# Questions and answers on a nanobody for a bacterial MoaD/ThiS family protein

The binder covers a patch where exposed strands meet neighbouring loops. The middle of this patch is greasy, with aromatic and aliphatic side chains. Around it lie positively charged arginines, one acidic residue, and loop backbone open to hydrogen bonds.

The target is a MoaD/ThiS family protein from Bacteria: MNDTVDQTVEVKVELFGRARIAADRREVTVVVPNRAGARDVAAALLESCPELEGLAVLEDGSGLLESYTLNLNGTTFIGESPVPIEPGDTLLLFSSQAGG

The binder is a nanobody, which starts as: QVQLQESGGGLVQAGGSLRLSCAASGSISIDDFGGWYRQAPGKEREFVAAITGSGITIYADSVKGRFTISRDNAKNTVYLQMNSLKPEDTAVYYCAVDLASSKIAEYWGQGTQVTVSS

Folding the sequences together gives this model.
Amino acid sequence: MNDTVDQTVEVKVELFGRARIAADRREVTVVVPNRAGARDVAAALLESCPELEGLAVLEDGSGLLESYTLNLNGTTFIGESPVPIEPGDTLLLFSSQAGG
Amino acid sequence: QVQLQESGGGLVQAGGSLRLSCAASGSISIDDFGGWYRQAPGKEREFVAAITGSGITIYADSVKGRFTISRDNAKNTVYLQMNSLKPEDTAVYYCAVDLASSKIAEYWGQGTQVTVSS
């Protein structure tokens, strides 16, 4: 738990579809800034789950592939603009176009 | 062997309602992602709504407040209640599910046509 400089939070990311199969698990816990955008989450996912490289996360960790969608608690789609992330939140990573 | 059976599509007047069902057959539990996507003629397939194994619901902005997704775990069925339908909702609706007992990522139905007349 950060109390000063980084202001980060541990958050659960639920994985669906091909991301779930590639990671061989339904969820991972990542550490992100307490205000995070899709790029922050992608970088954290790549660090915690390198199996997602080239699948849901760009090889350099700079973002999600366009065919993937990140949602906070079922209520907020996360794009480039950071949103507040709180302890106990759930992020959901799934295909925006499914298939393939 | 898993089969998805979609039902509930059809022709309806604008402002009307339809309830789509997606039932998994066989002796398996839908215990993960269950979702609906749609494709209108000449357009890319788009996400409509989903419900997760933990019960979180997700809606595309275009349907939020009008559509409700739910799951009956005892029947292995995901439902999409569509209210206040608009002509823009006309599309083939596809069910997609993740089955935790399967190492196949997504399983898809054949689609059901929804046509909303003005």
């Amino acid at each position: 738990m950060n109390d000063t400089v980084d202001q980060t939070v541990e958050v659960k990311v639920e994985l669906f579809g091909r991301a779930r199969i590639a990671a061989d698990r339904r969820e991972v816990t990542v550490v992100v800034p307490n205000r995070a955008g899709a790029r922050d989450v992608a970088a954290a996912l790549l660090e915690s789950c390198p199996e997602l490289e080239g699948l849901a996360v760009l090889e350099d960790g700079s973002g999600l592939l366009e065919s993937y969608t990140l949602n906070l608690n079922g209520t907020t789609f996360i794009g480039e603009s950071p949103v507040p992330i709180e302890p106990g939140d759930t992020l959901l990573l799934f295909s925006s176009q499914a298939g393939g | 062997q898993v089969q998805l059976q979609e039902s509930g599509g059809g022709l309806v007047q604008a402002g009307g309602s339809l309830r789509l069902s997606c039932a998994a057959s066989g002796s398996i539990s839908i215990d993960d992602f269950g979702g609906w996507y749609r494709q209108a003629p000449g357009k890319e397939r788009e996400f409509v709504a989903a419900i997760t194994g933990s019960g979180i619901t997700i809606y595309a902005d275009s349907v939020k407040g009008r559509f409700t997704i739910s799951r009956d775990n005892a029947k292995n069925t995901v439902y999409l209640q569509m209210n206040s339908l608009k002509p823009e909702d006309t599309a083939v609706y596809y069910c997609a599910v993740d089955l935790a007992s399967s190492k196949i990522a997504e399983y898809w139905g054949q689609g059901t046509q929804v046509t909303v007349s003005s």

Residues are numbered sequentially along each chain shown. Every structure and binding outcome here comes from calculation; nothing was measured at the bench.

In the starting model, binder residues Phe33, Phe47, Thr52, Ile56 and Ile58 cover the greasy centre, formed by the target's Phe16, Phe77, Leu92 and Phe94. At one edge, binder Asp98 forms a salt bridge with target Arg20. Each variant below is built on the best design so far and replaces it only if predicted to bind better.

## 1. Gly53 and Tyr59

Q: Relative to the best design so far, is the p.Gly53Phe + p.Tyr59Ser variant a tighter or a looser binder? Both positions are in CDR2.

A: Looser, by prediction, so neither mutation is kept. Gly53 has no steady target contact, whereas Phe53 rests against the target's Glu14, Phe16 and Arg26. Residue 59 only grazes target Phe77 before and after. Elsewhere, binder Asp32 loses target Phe16 and binder Thr52 loses target Leu92. The bulky new ring may disturb these neighbours.

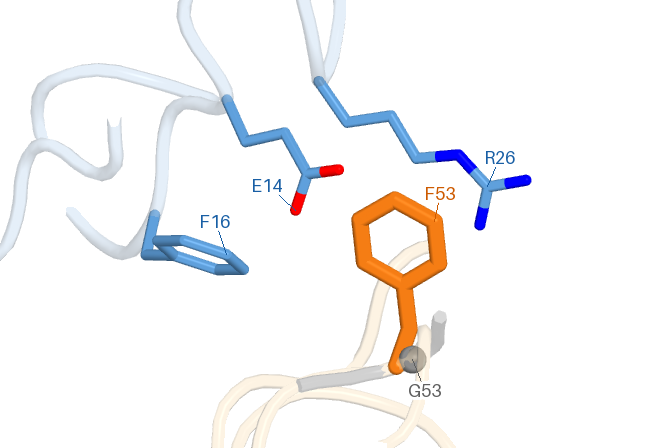
Close-up of p.Gly53Phe, old side chain gray and new one orange, with the target's Glu14, Phe16 and Arg26 in blue. Each close-up shows one of several predicted models, with close polar atoms joined by dashes; the text follows the consensus of the predictions, so the two can differ.

## 2. Ile56 and Leu99

Q: Does p.Ile56Val + p.Leu99Ile, one mutation in CDR2 and one in CDR3, make this binder stickier to the target?

A: No, it is predicted to be about equally sticky, and the best design so far stands. Ile56 lies against target Thr90 and Leu92; the shorter Val56 only skims Asn73 and Gly74. Ile99 gains a backbone hydrogen bond to target Arg20. Binder Glu106 trades its contact with target Gly17 for a hydrogen bond to the backbone of target Gly99. Such gains and losses may cancel.

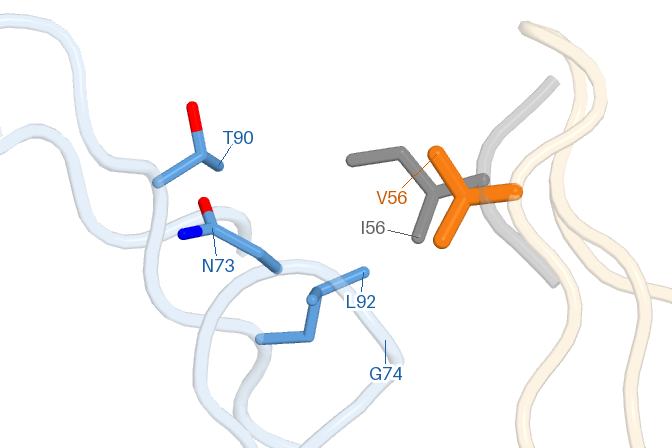
Close-up of p.Ile56Val with the target's Asn73, Gly74, Thr90 and Leu92.

## 3. Ile56 and Ile58

Q: I'm tempted to drop p.Ile56Gly + p.Ile58Met from the panel. Would that mean missing a better binder?

A: No, drop it; predicted binding falls sharply. In the best design so far, these CDR2 isoleucines cover target Thr90 and Leu92 (Ile56) and Asn71, Phe77, Leu92 and Phe94 (Ile58). The variant has no reliable modelled pose, so its new contacts can't be read. Glycine has no side chain to cover the greasy surface, a likely part of the problem.

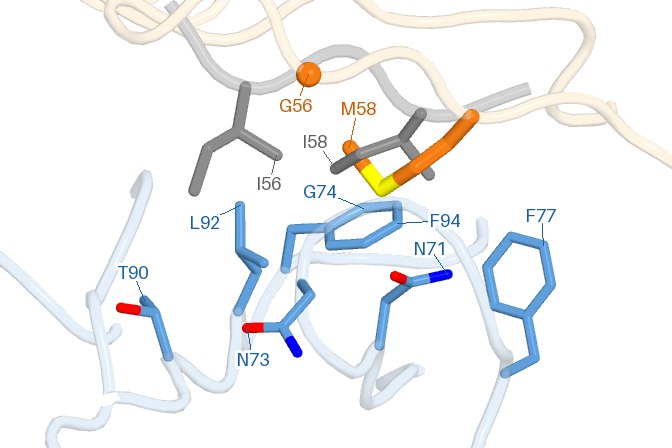
Close-up of p.Ile56Gly and p.Ile58Met with target residues including Asn71, Phe77, Thr90, Leu92 and Phe94.

## 4. Thr52, Ile104 and Glu106

Q: Say whether p.Thr52Arg + p.Ile104Leu + p.Glu106Val raises binding. The first is in CDR2, the others in CDR3.

A: It doesn't; it is predicted to lower it greatly. Before the change, Thr52 touches target Phe16 and Leu92, Ile104 grazes Arg20, and Glu106 sits on Gly17. The variant's pose is too uncertain to show what replaces these contacts. A long, charged arginine probably suits the greasy spot beneath Thr52 poorly, but the three mutations can't be separated.

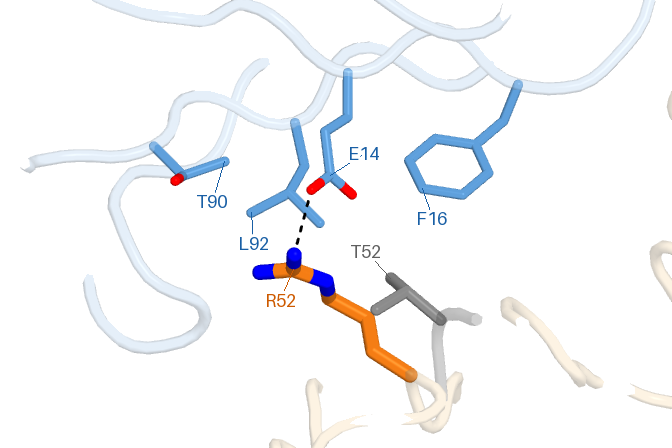
Close-up of p.Thr52Arg with the target's Glu14, Phe16, Thr90 and Leu92.

## 5. Phe33 and Glu106

Q: Does p.Phe33Ile + p.Glu106Tyr, in CDR1 and CDR3, reduce the binder's affinity for the target?

A: Yes, predicted affinity decreases, and both mutations are set aside. Ile33 keeps target Phe16 but loses Phe94, while Tyr106 keeps Gly17 and adds Ala98. Nearby, binder Thr52 loses target Phe16 and Leu92, and the Ser54 side chain loses its hydrogen bond to Glu14. Isoleucine lacks phenylalanine's aromatic ring, which may explain the missing Phe94 contact.

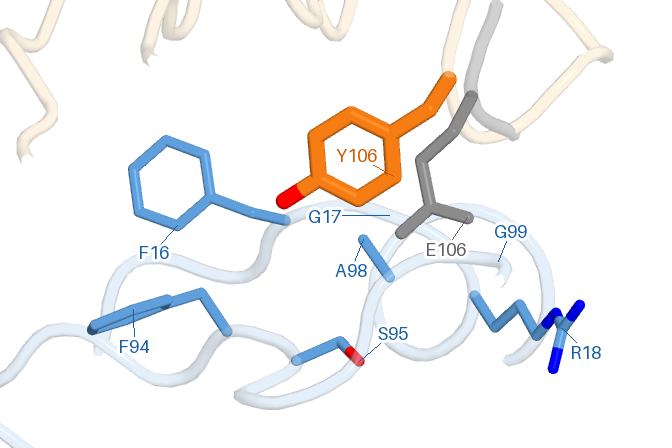
Close-up of p.Glu106Tyr with target residues including Phe16, Gly17, Arg18 and Ala98.

## 6. Asp32 and Glu106

Q: Report the expected binding outcome of p.Asp32Phe + p.Glu106Phe relative to the best design so far.

A: Likely improved, so both mutations are carried forward. In CDR1, Asp32 touches only target Phe16; Phe32 reaches Phe16, Arg20 and Arg26. In CDR3, residue 106 stays on target Gly17. Binder Asp98 gains target Phe16, although Thr52 and Ile58 lose Leu92 and Ser54 loses its hydrogen bond to Glu14. The broad ring at 32 plausibly helps, but the pair shares the credit.

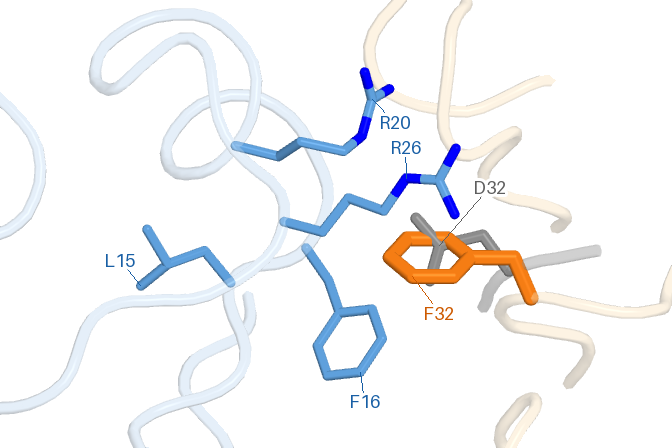
Close-up of p.Asp32Phe with the target's Leu15, Phe16, Arg20 and Arg26.

## 7. Phe33 and Ile56

Q: Relative to the best design so far, is the p.Phe33Met + p.Ile56Asn variant a tighter or a looser binder?

A: Much looser, according to the prediction, and neither mutation is kept. Met33 in CDR1 still touches target Phe16 and Phe94. In CDR2, Asn56 gives up the firm contacts with target Thr90 and Leu92 and merely skims Asn73 and Leu92. Polar asparagine is probably a poorer partner for Leu92, though Met33 may also contribute.

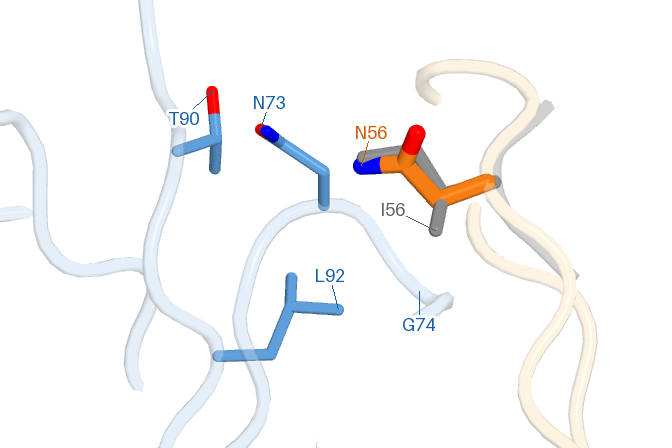
Close-up of p.Ile56Asn with the target's Asn73, Gly74, Thr90 and Leu92.

## 8. Phe32, Ile56 and Asp98

Q: Does p.Phe32Leu + p.Ile56Thr + p.Asp98Met, one mutation in each CDR, make this binder stickier to the target?

A: No, it is predicted to be far less sticky, and the best design so far is unchanged. There, Phe32 covers target Phe16, Arg20 and Arg26, and Ile56 covers Thr90 and Leu92. Asp98 touches Phe16, bonds to the backbone of Gly17 and forms the salt bridge with Arg20. The variant gives no trustworthy pose, but uncharged methionine cannot make that salt bridge, a probable part of the loss.

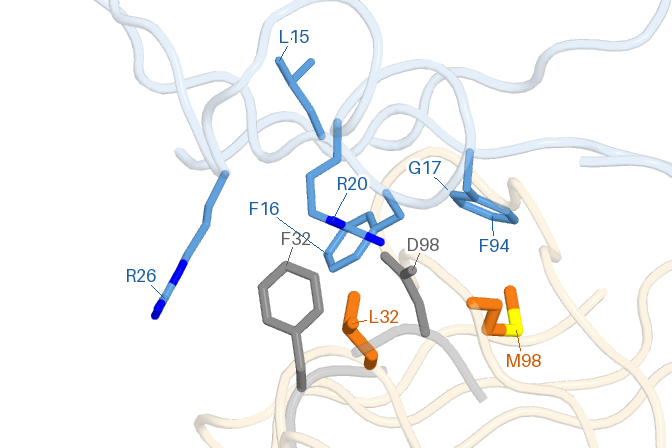
Close-up of p.Phe32Leu and p.Asp98Met, laid onto the earlier design's pose, with target residues including Phe16, Gly17, Arg20 and Arg26.

## 9. Phe33 and Thr52

Q: I'm tempted to drop p.Phe33Met + p.Thr52Ala from the panel. Would that mean missing a better binder?

A: No, drop it; binding is predicted to decline steeply. Met33 again keeps target Phe16 and Phe94. In CDR2, Thr52 sits firmly on target Phe16, while Ala52 only skims Glu14, Phe16 and Leu92. Binder Ile58 gains Leu92, without rescuing the prediction. Alanine's smaller side chain may leave this spot underfilled.

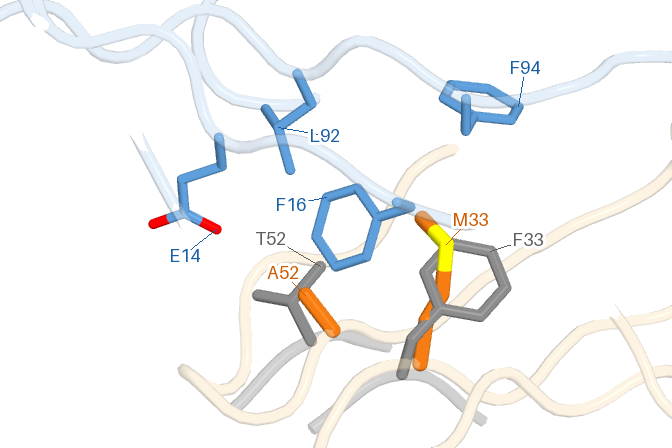
Close-up of p.Phe33Met and p.Thr52Ala with the target's Glu14, Phe16, Leu92 and Phe94.

## 10. Ser54, Ala105 and Phe106

Q: Say whether p.Ser54His + p.Ala105Ser + p.Phe106Gln raises binding. The first is in CDR2, the others in CDR3.

A: It doesn't; the prediction is weaker binding, and all three are discarded. Residue 54 grazes target Glu14 either way, and residue 105 keeps Gly17 and Arg18. Gln106, however, has only light contact with Gly17 and Gln97, where Phe106 rests firmly on Gly17. Binder Ile56 also loses Leu92. Losing the aromatic ring at 106 may matter most.

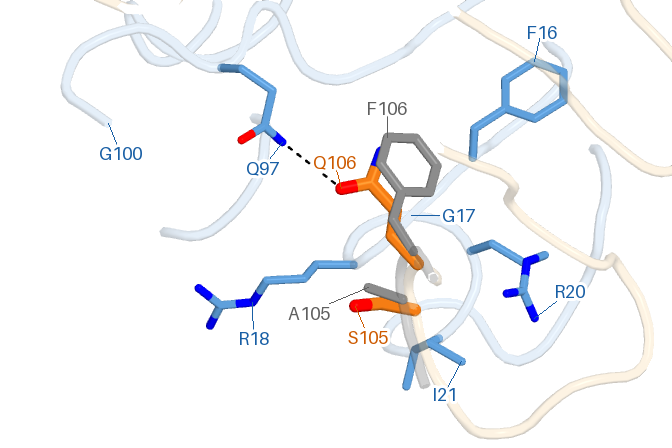
Close-up of p.Ala105Ser and p.Phe106Gln with target residues including Gly17, Arg18 and Gln97.

## 11. Thr52, Ile104 and Ala105

Q: Does p.Thr52Tyr + p.Ile104Met + p.Ala105Pro reduce the binder's affinity for the target?

A: Yes, predicted affinity drops heavily, and nothing is kept. Tyr52 in CDR2 holds target Phe16 and adds Leu92. In CDR3, Met104 keeps its backbone hydrogen bond to Arg20, but Pro105 only skims Gly17, Arg18 and Ile21. Binder Ile58 gains Gly74 and Phe106 gains Phe16, while Phe33 loses Phe94. Bulky Tyr52 may crowd its surroundings, yet these contacts don't fully explain so large a drop.

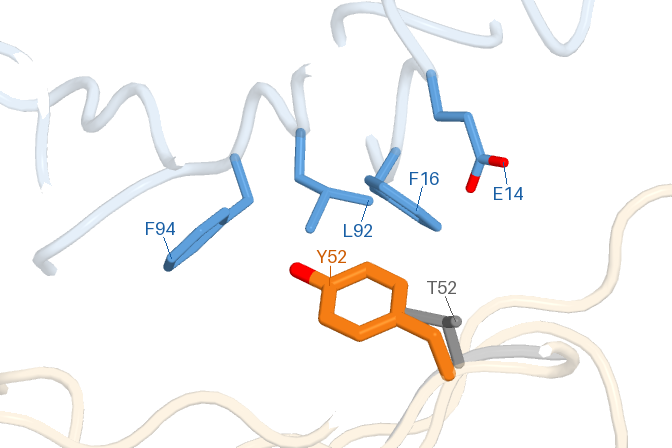
Close-up of p.Thr52Tyr with the target's Glu14, Phe16, Leu92 and Phe94.

## 12. Asp31, Tyr59 and Ile104

Q: Report the expected binding outcome of p.Asp31Ile + p.Tyr59Leu + p.Ile104Val, one mutation in each CDR, relative to the best design so far.

A: Likely improved, so all three are carried forward. Contacts at the mutated positions hardly change: residue 31 has none that is steady, 59 grazes target Phe77, and 104 keeps its backbone hydrogen bond to Arg20. Elsewhere, binder Tyr37 gains Ser96, Phe47 gains Phe77 and Ile58 gains Leu92, while Asp98 loses Phe16 and Ala100 loses Arg26. The contacts don't show which mutation helps.

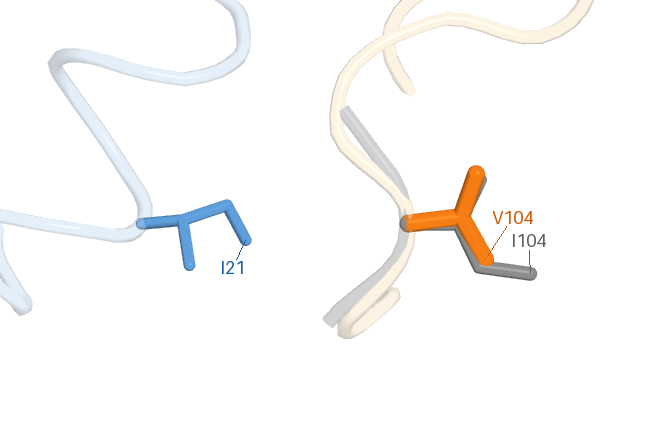
Close-up of p.Ile104Val with the target's Ile21.

## 13. Phe33 and Thr57

Q: Relative to the best design so far, is the p.Phe33Tyr + p.Thr57Asn variant a tighter or a looser binder?

A: Neither; predicted affinity matches, and the best design so far stays. Tyr33 in CDR1 keeps target Phe16 and Phe94, and residue 57 in CDR2 still grazes Gly74. Backbone hydrogen bonds to Arg20 shift within CDR3: Ser101 gains one, while Leu99, Ala100 and Ser102 lose theirs. Tyrosine keeps an aromatic ring, which may be why the swap is tolerated.

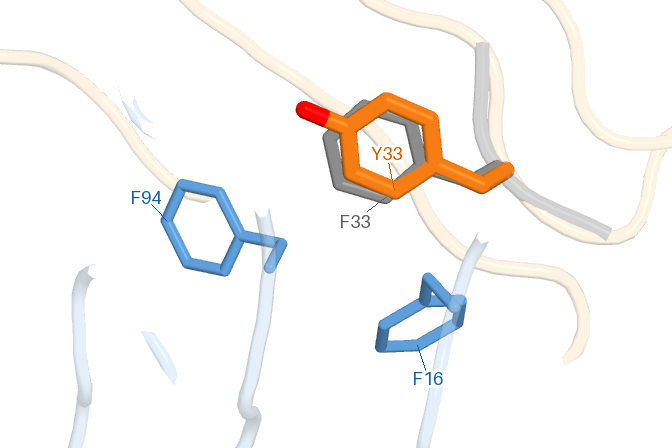
Close-up of p.Phe33Tyr with the target's Phe16 and Phe94.

## 14. Phe33 and Thr52

Q: Does p.Phe33Thr + p.Thr52Phe, in CDR1 and CDR2, make this binder stickier to the target?

A: No, it is predicted to be far less sticky, and neither mutation is kept. Thr33 holds target Phe16 but loses Phe94; Phe52 keeps Phe16 and adds Leu92 and Phe94. Binder Ile58 gains Asn71. Against that, Phe32 loses Phe16, the Glu44 side chain loses its hydrogen bond to Gln97, and the Ala100 backbone loses Arg20. Moving the ring from 33 to 52 apparently doesn't preserve the fit.

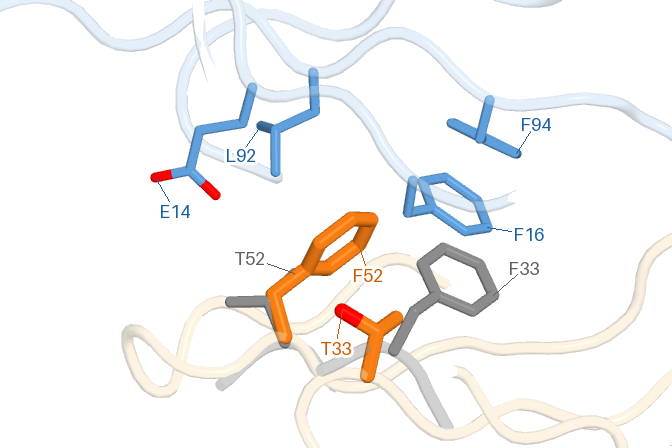
Close-up of p.Phe33Thr and p.Thr52Phe with the target's Glu14, Phe16, Leu92 and Phe94.

## 15. Ile30 and Ala105

Q: I'm tempted to drop p.Ile30Ser + p.Ala105Gly from the panel. Would that mean missing a better binder?

A: Yes, keep it; it is predicted to bind better, and both mutations are carried forward. Residue 30 in CDR1 has no steady target contact before or after. In CDR3, Ala105 sits on target Gly17 and Arg18, while Gly105 only skims them, along with Ile21 and Gly100. Binder Asp98 regains Phe16, but Ser102 and Val104 lose backbone hydrogen bonds to Arg20. The contacts alone don't account for the gain.

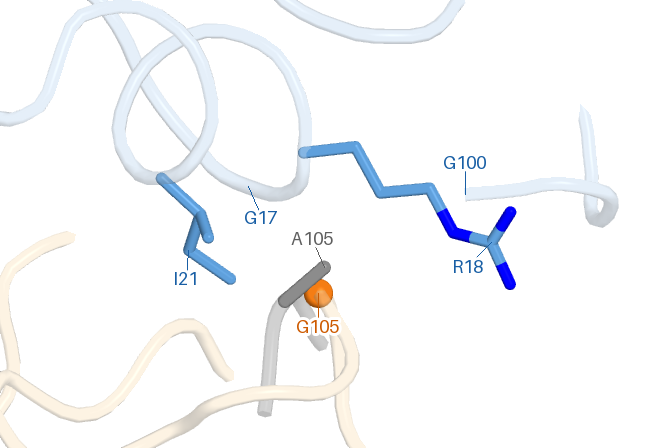
Close-up of p.Ala105Gly with the target's Gly17, Arg18, Ile21 and Gly100.

## 16. Val104 and Gly105

Q: Say whether p.Val104Leu + p.Gly105His, both in CDR3, raises binding.

A: It doesn't; it is predicted to lower it, so both are dropped. Leu104 still only skims the target, at Gly17, Arg18 and Ile21. His105 rests firmly on Arg18, unlike Gly105. The backbone hydrogen bond to Arg20 passes from Ala100 to Ser102. The bulkier side chain at 105 may fit less well despite its firmer contact.

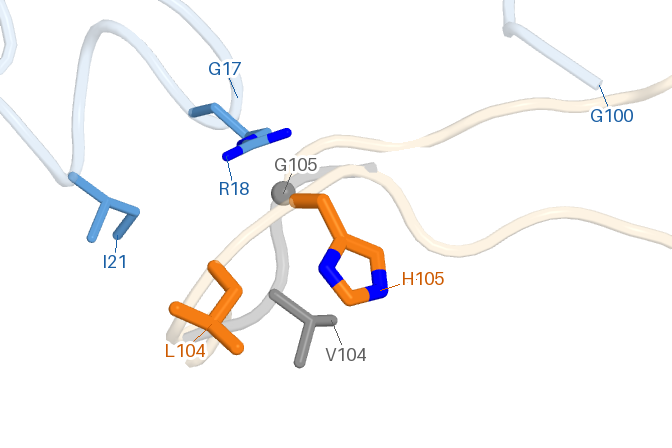
Close-up of p.Val104Leu and p.Gly105His with the target's Gly17, Arg18, Ile21 and Gly100.

## 17. Ile56 and Gly105

Q: Does p.Ile56Leu + p.Gly105Thr, in CDR2 and CDR3, reduce the binder's affinity for the target?

A: Yes, predicted affinity falls severely, and neither mutation is kept. Leu56 holds target Thr90 and Leu92 and adds Asn73, while Thr105 presses on Gly17, Arg18 and Ile21. Binder Phe47 gains a backbone-to-backbone hydrogen bond with Ser96, and Ser102 replaces Ala100 in bonding to Arg20. On paper the contacts look richer, so they don't explain the fall.

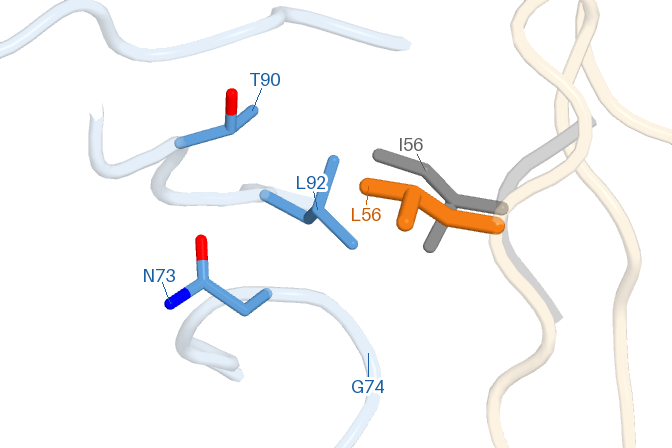
Close-up of p.Ile56Leu with the target's Asn73, Gly74, Thr90 and Leu92.

## The design that comes out on top

The overall best is the variant with p.Ile30Ser + p.Ala105Gly, which also carries the mutations kept earlier at 31, 32, 59, 104 and 106. It is predicted to bind far better than the starting design.

Its sequence is: QVQLQESGGGLVQAGGSLRLSCAASGSISSIFFGGWYRQAPGKEREFVAAITGSGITILADSVKGRFTISRDNAKNTVYLQMNSLKPEDTAVYYCAVDLASSKVGFYWGQGTQVTVSS

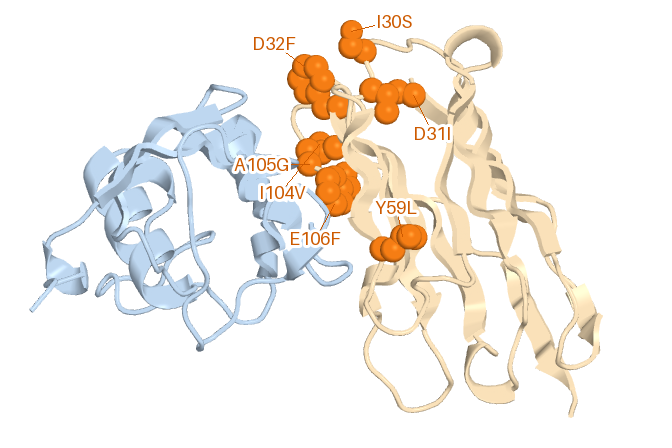
The whole final complex, target pale blue and binder pale orange, with side chains that differ from the start shown as orange spheres.

## What does this target want from a binder?

Q: Which positions carry the interface, what does each need, and what is best avoided?

A: The predictions favor an aromatic residue at 33, facing target Phe16 and Phe94: tyrosine holds level, while isoleucine, methionine and threonine appear only in weaker variants. Phenylalanine at 32 and 106 arrives with a gain, though the two are never separated.

In CDR2, the predictions favor threonine at 52; arginine, alanine, tyrosine and phenylalanine all coincide with large losses. Isoleucine suits 56, with valine tolerated, and isoleucine also looks sound at 58, where only methionine is tried. Asp98 is worth keeping for its salt bridge with target Arg20. In the framework, Tyr37 and Lys64 bond to the target's backbone at Ser95 and Thr75, but neither is tested.

Glycine at 105 accompanies a gain, and larger replacements there accompany losses. Best avoided, then, are polar or missing side chains at 56, bulk at 52 and added bulk at 105. Most of these mutations come in combinations, so each lesson is a lead rather than a rule. Extra contacts alone don't guarantee a better prediction.